# Reading a minibinder's interface with a HigA2-like protein

The target is a HigA2-like helix-turn-helix domain-containing protein from Pseudomonas, or possibly one domain of it: MIEVEAGRGYVYTDLSDPEAEEMLVKAQTVSSIIRLIEEKGLSLGDAARLACVPQVQLSKLLIGRFQTNALSDLEEMRKKIRDGKNT

The starting design is a 92-residue minibinder: SKLFFFVWLNKKKGRFHLFIIVDEDGKVIQTLKITMPDSEKNLGKVAIKAVEENLSPELAKEFKKAVKGGDKLNKKLKPGQMVMFDPDDDDQ

Predicted structure:
């Protein structure tokens, strides 16, 4: 049986699946990173340099491969890209 | 505003799990949980049907564009993985 639940925001705490809640927050963090890169006009290489990570690692995040990254690491990358100078 | 579609397949349960639709600020606009039997193999078809039946026609159109009729989702999504789909990105 295929079952579907739709919600506004997230409902994973109600599903007794704390891993899903963490994945939701990771996805929000990565989408913010993508927007910051676009807003600042950064190349992938410059964004990786600001985030202090190898470019290949950043490129994996941008295609959605971030399930194994700790949330705190993703949040730190976002902060470094947000706070970094691009002038 | 730009939308991203994140799809996560729960490795532990063989479930196709999460659409997260986020706007330019990372705000979650909509989620879908899809529970399907482990025998179901066409994740793209299931996801598109769920989106068409449960979300607005506008969101459904953007999702279908992002996953190219489901083929991208079937190729890219493995158990335990999350994949991001961008409706404006024609196959990176």
């Amino acid at each position: 049986m295929i079952e579907v639940e739709a919600g506004r925001g997230y409902v994973y705490t109600d599903l007794s699946d704390p891993e899903a809640e963490e994945m939701l927050v990771k996805a929000q963090t990565v989408s913010s990173i993508i927007r910051l890169i676009e807003e600042k006009g950064l190349s992938l290489g410059d964004a990786a340099r600001l985030a202090c990570v190898p470019q290949v690692q950043l490129s994996k995040l941008l295609i959605g491969r971030f399930q194994t990254n700790a949330l705190s690491d993703l949040e730190e990358m976002r902060k470094k890209i947000r706070d970094g100078k691009n002038t | 505003s730009k939308l991203f579609f994140f799809v996560w397949l729960n490795k532990k349960k063989g479930r196709f799990h999460l659409f997260i639709i986020v706007d330019e600020d990372g705000k979650v606009i909509q989620t879908l949980k899809i529970t399907m039997p482990d025998s179901e193999k066409n994740l793209g078809k299931v996801a598109i049907k769920a989106v068409e039946e449960n979300l607005s026609p506008e969101l459904a159109k953007e999702f279908k564009k992002a996953v190219k009729g489901g083929d991208k989702l079937n190729k890219k999504l493995k158990p335990g993985q999350m994949v991001m789909f961008d409706p404006d990105d024609d196959d990176q």

The binder's third strand pairs with the target's N-terminal strand, from Glu3 to Gly7. Binder Phe4, Phe6 and Trp8 rest along the target helix running from Glu19 to Glu38, while the binder's fourth strand meets target Ile63, Phe66 and their neighbors.

All structures here are predictions, and the changes in binding are computed from them, not measured. Each trial mutates the incumbent, the best design so far, and is compared with it.

## The sheet facing the target helix

What do K2R, near the binder's N-terminus, and Q81I, in its fourth strand, do together? They are predicted to weaken binding and are dropped. In the incumbent, Lys2 makes a backbone hydrogen bond to target Arg35, and Gln81 hydrogen-bonds to target Arg65 while touching Gln67. Isoleucine's side chain cannot hydrogen-bond, which may matter, but the variant cannot be placed reliably and neither mutation is tested alone.

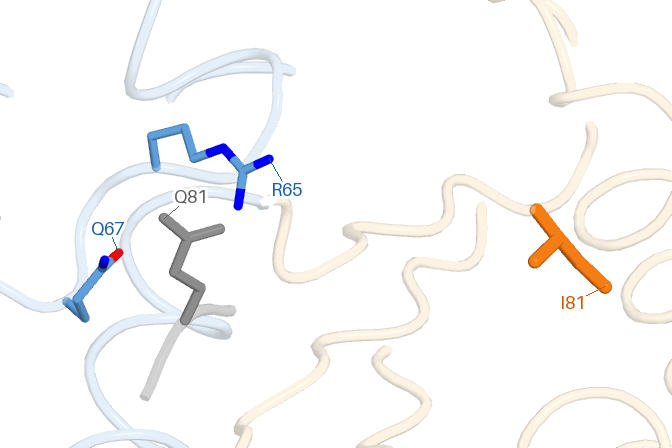
Q81I near target Arg65 and Gln67, with the variant overlaid on the earlier pose, the old side chain gray, the new one orange and target residues blue. Here and below, any dashes link polar atoms that lie close in one sampled model; the discussion ignores those that don't recur across predictions.

How does L18K, in the second strand, fare? Predicted binding weakens, so leucine stays. Binder Leu18 only grazes target Ala20 and Leu24, and the lysine variant has no dependable pose. A charge may be poorly tolerated beside this nonpolar patch.

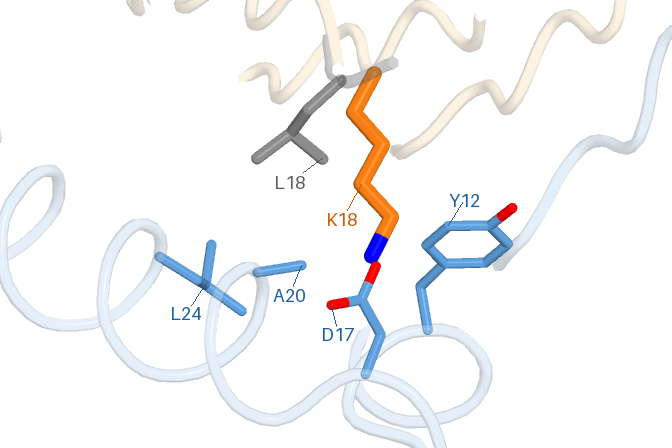
L18K with target Tyr12, Asp17, Ala20 and Leu24.

What follows from F6L in the first strand and E40L in a loop? Predicted binding is about the same, and the incumbent stands. Binder Phe6 lies against target Ala27, Ser31 and Phe66, whereas the smaller leucine just brushes Leu24. Binder position 40 makes no lasting contact either way. The pose shifts, and binder Phe4 leaves target Ile34, but new hydrogen bonds from binder Trp8 to target Gln67 and binder Asn10 to target Glu19 may offset the losses.

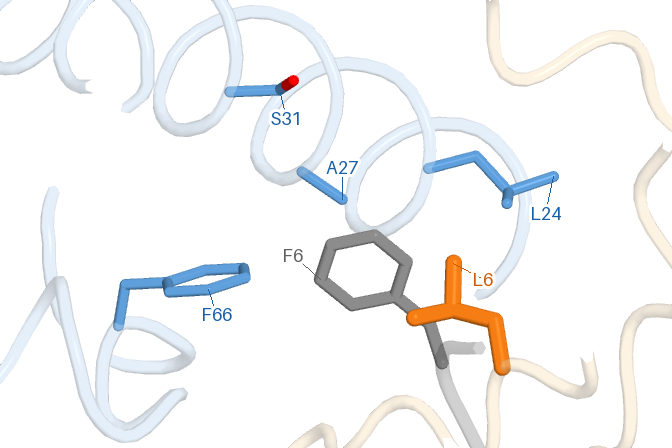
F6L with target Leu24, Ala27, Ser31 and Phe66.

What does F19R do in the second strand? It leaves predicted binding essentially unchanged and is not kept. Binder Phe19 has no persistent contact here, while arginine forms salt bridges with target Asp14 and Asp17, hydrogen-bonds to Tyr12 and touches Ala20. The cost of stripping water from these charges, or the lost bond between binder Gln81 and target Arg65, may cancel the gain.

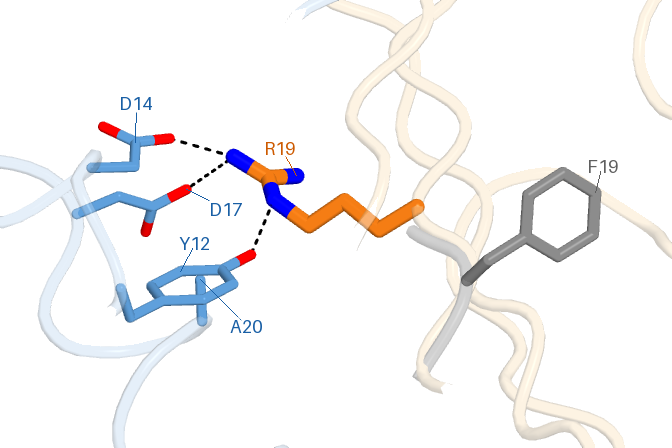
F19R with target Tyr12, Asp14, Asp17 and Ala20, the old binder overlaid on the new pose.

## The second and third strands

How do E24R, in the second strand, and Q92K, at the C-terminus, compare with the incumbent? Predicted binding hardly moves, and neither is retained. Binder Glu24 rests against target Arg35, which the like-charged arginine only skims. Binder Gln92 has a faint contact with target Ile63 that lysine loses. Neither contact appears to contribute much.

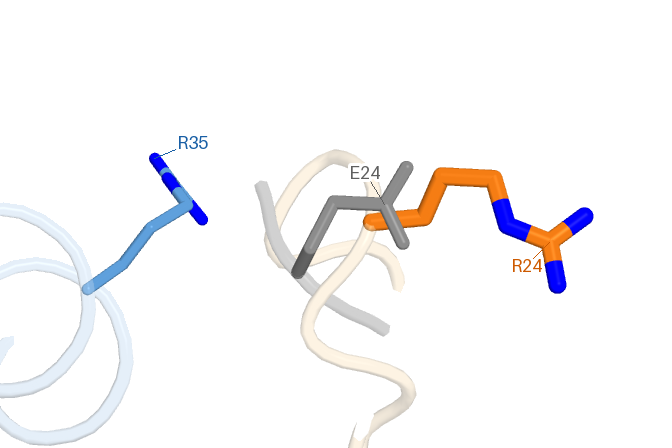
E24R beside target Arg35.

What is the effect of Q30R in the third strand? Binding is predicted to stay level, so glutamine remains. Both residues hydrogen-bond to the backbone of target Gly7, and arginine also leans on target Arg8. Losses elsewhere, including the backbone bond between binder Met84 and target Ile63, may balance that addition.

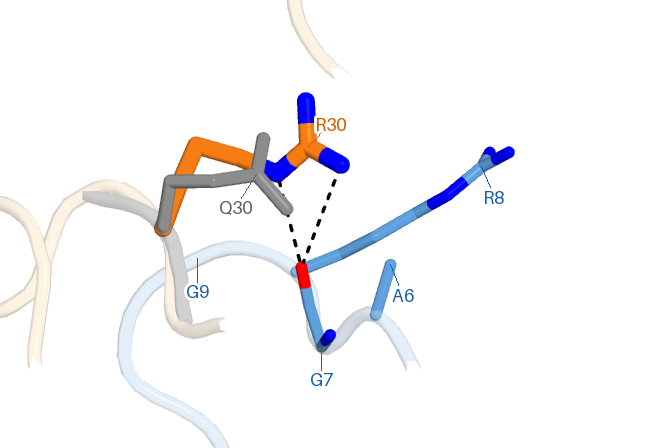
Q30R with target Ala6, Gly7, Arg8 and Gly9.

What happens when L18K comes with V46I in the first helix? The pair is predicted to weaken binding and is discarded. Binder Val46 sits against target Ile2 and Leu18 lies near target Ala20 and Leu24, but the variant's contacts are too uncertain to read. L18K is unfavorable alone and could account for the result, leaving the effect of V46I unknown.

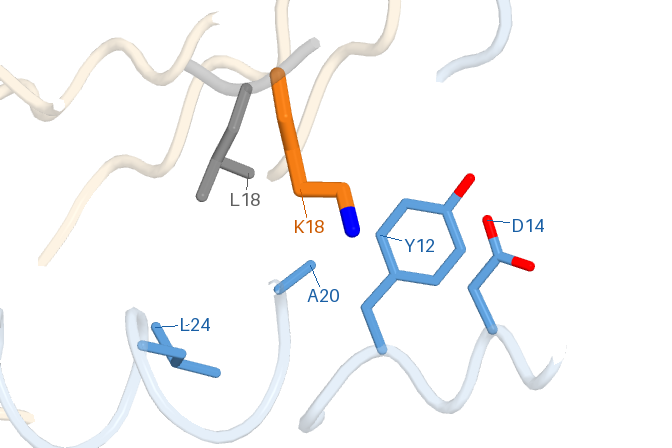
L18K with target Tyr12, Asp14, Ala20 and Leu24.

How does E24K perform on its own? It makes no appreciable difference to predicted binding and is set aside. Like arginine, lysine keeps only a trace of glutamate's contact with target Arg35. The charge at binder position 24 therefore seems to matter little.

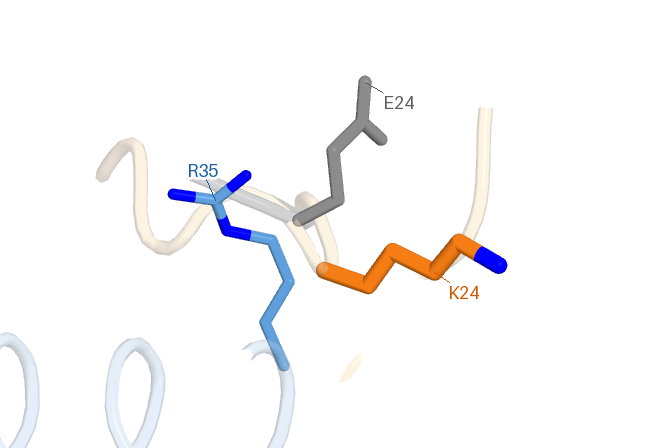
E24K beside target Arg35.

What comes of K2W together with K33Q in the third strand? Predicted binding holds steady, as does the incumbent. Binder Trp2 loses lysine's backbone bond to target Arg35, but binder Ser1 supplies one instead. Binder Gln33 keeps the backbone pairing with target Glu5 while its packing moves from Glu5 to Leu15. Strand pairing uses main-chain atoms, which may explain why it survives the swap.

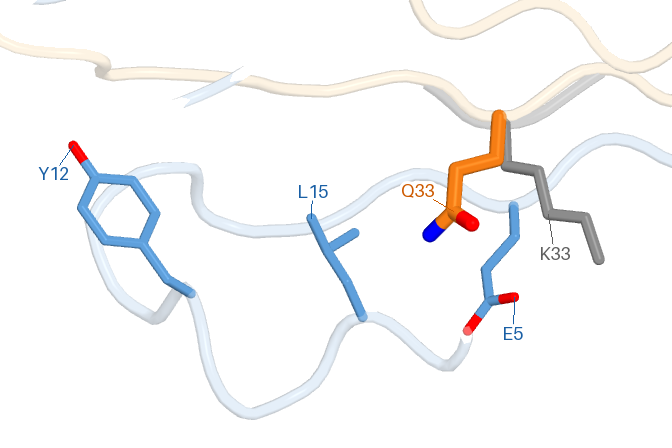
K33Q with target Glu5, Tyr12 and Leu15.

## Along the target helix

Where does D23I, in the second strand, leave the design? It is predicted to strengthen binding greatly, and this variant becomes the incumbent. Binder Asp23 only brushes target Arg35, whereas isoleucine settles against Ser31. Elsewhere, binder Phe6 reaches target Gly64, binder Phe19 meets target Ala20, and binder Lys12 forms a salt bridge with target Asp17, although binder Gln30 loses its bond to target Gly7. Removing a poorly paired charge plausibly lets the sheet sit better on the helix.

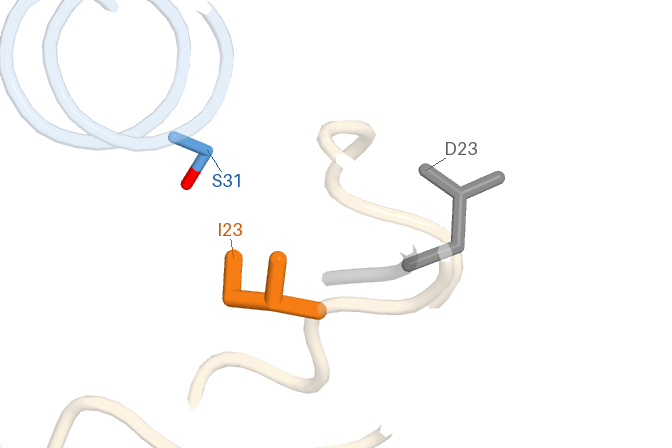
D23I at target Ser31, the old binder overlaid on the new pose.

What do N10R in the first strand and R15I in the second do? Together they are predicted to strengthen binding, and both are carried forward. Binder Asn10 hydrogen-bonds to target Glu19, while the longer, positive arginine forms salt bridges with Asp17 and Glu19. Binder Lys12 gives up its own bridge to target Asp17, and binder Ile15 loses arginine's marginal contact with target Met1. Matching the acidic patch is the likelier cause, though the mutations are not separated.

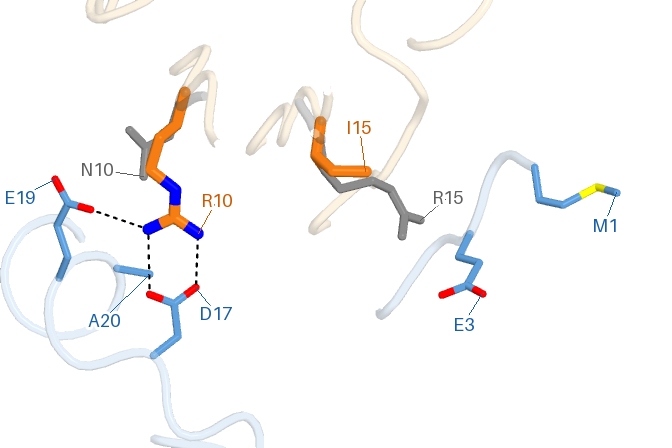
N10R and R15I with target Met1, Glu3, Asp17, Glu19 and Ala20.

How do D25P, in the loop after the second strand, and I34R, in the third strand, fare? Predicted binding weakens sharply, and both are rejected. Proline touches target Ile34, Arg35 and Glu38 but forfeits the salt bridge from binder Asp25 to target Arg35. At binder position 34, arginine abandons isoleucine's nonpolar contact with target Val4. The pose also shifts, and either mutation could be responsible.

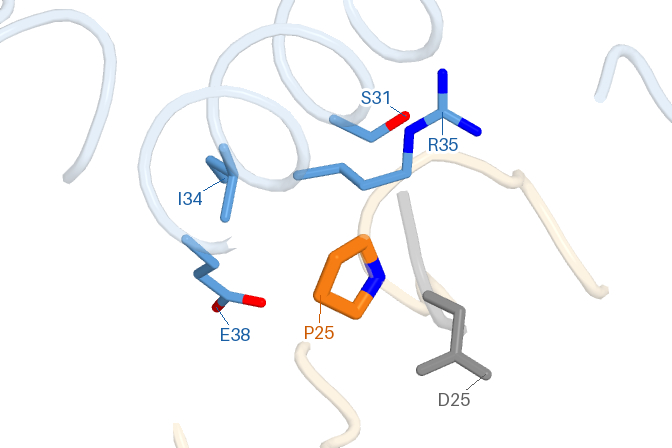
D25P with target Ser31, Ile34, Arg35 and Glu38.

What results from I23A combined with Q30G? Binding is predicted to be much the same, so the incumbent stays. Binder Ala23 scarcely reaches target Ser31, and Gly30, like the glutamine it replaces, only skims target Gly7 and Gly9. Binder Thr31 gains a hydrogen bond to the backbone of target Gly7. This suggests that D23I owes much to removing aspartate, although Q30G could be masking a cost of alanine.

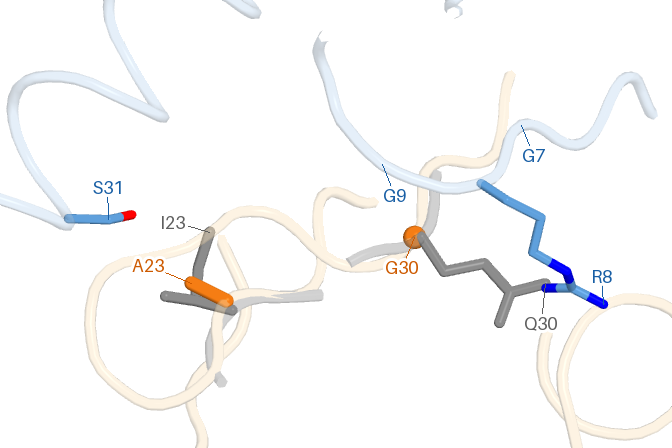
Q30G and I23A with target Gly7, Arg8, Gly9 and Ser31.

And what does I23L do alone? It is predicted to weaken binding, and isoleucine is retained. Both side chains lie against target Ser31, so the contacts do not explain the difference. Since alanine appears tolerated, leucine's branching may simply fit this spot less well.

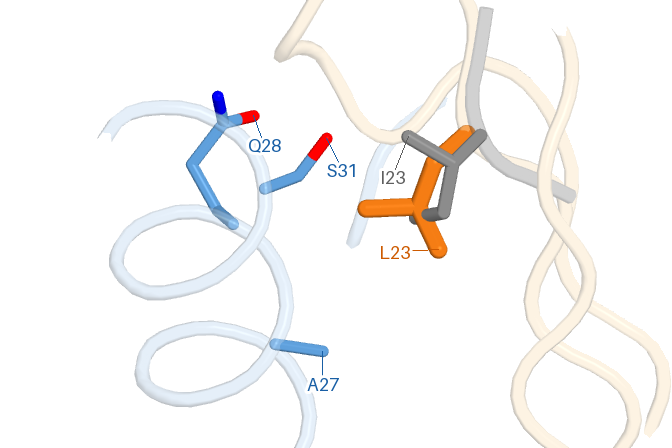
I23L with target Ala27, Gln28 and Ser31.

What happens with R10E plus V28I in the third strand? A large loss of binding is predicted, and neither is kept. In the incumbent, Arg10 pairs with target Asp17 and Glu19, while Val28 nestles among target Gly9, Tyr10 and Gln28. Glutamate would probably repel the acidic patch, and isoleucine might crowd the valine's niche. Without a trustworthy pose or separate mutations, both remain inferences.

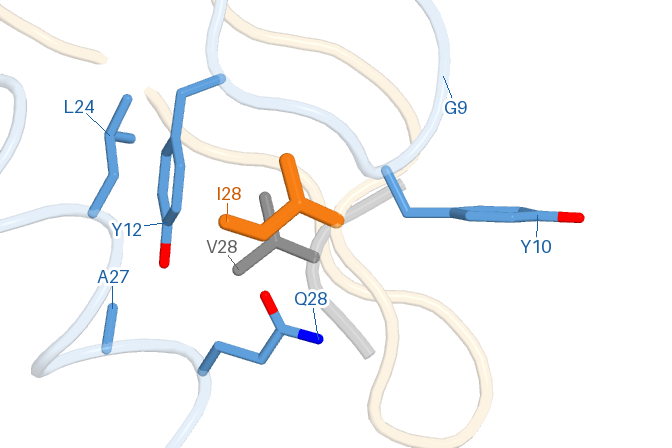
V28I with target Gly9, Tyr10, Tyr12, Leu24, Ala27 and Gln28.

## The fourth strand

How does M84K, in the fourth strand, affect the design? It is predicted to strengthen binding and joins the incumbent. Methionine and lysine both touch target Ile63 and share a backbone hydrogen bond with it, so the contacts leave the gain unexplained. Lysine's hydrocarbon stem may preserve the packing while its charged tip suits the surrounding water.

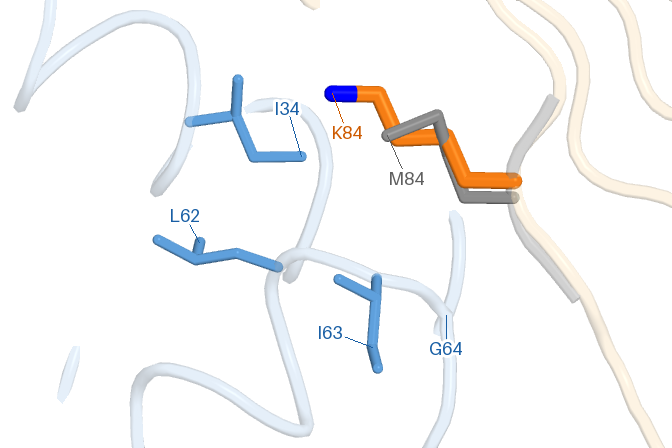
M84K with target Ile34, Leu62, Ile63 and Gly64.

## The whole interface

The best design carries N10R, R15I, D23I and M84K, and is predicted to bind far more strongly than the start: SKLFFFVWLRKKKGIFHLFIIVIEDGKVIQTLKITMPDSEKNLGKVAIKAVEENLSPELAKEFKKAVKGGDKLNKKLKPGQMVKFDPDDDDQ

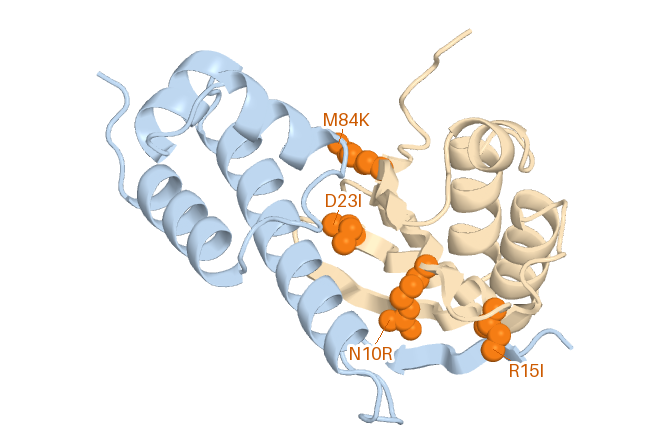
The final complex, with the target pale blue, the binder pale orange and side chains that differ from the start as orange spheres.

The predictions favor a binder that pairs with the target's N-terminal strand and covers the adjoining helix with a largely nonpolar sheet. Binder Ile29, Thr31, Lys33 and Thr35 supply the backbone pairing, with binder Ile34 against target Val4. The binder's aromatic Phe4, Phe6, Trp8 and Phe19 line the helix, joined by Ile21, Val28 and Met82.

At binder position 23, facing target Ser31, isoleucine is favored and alanine may suffice. Lysine is preferred to methionine at position 84. The favored design also matches charges at both ends of the helix, with binder Arg10 at target Asp17 and Glu19 and binder Asp25 at target Arg35, though that evidence comes from paired mutations.

The predictions argue against aspartate or leucine at binder position 23, lysine at 18, and the pairs K2R with Q81I, D25P with I34R, and R10E with V28I. Extra salt bridges, as at position 19, do not by themselves ensure stronger predicted binding.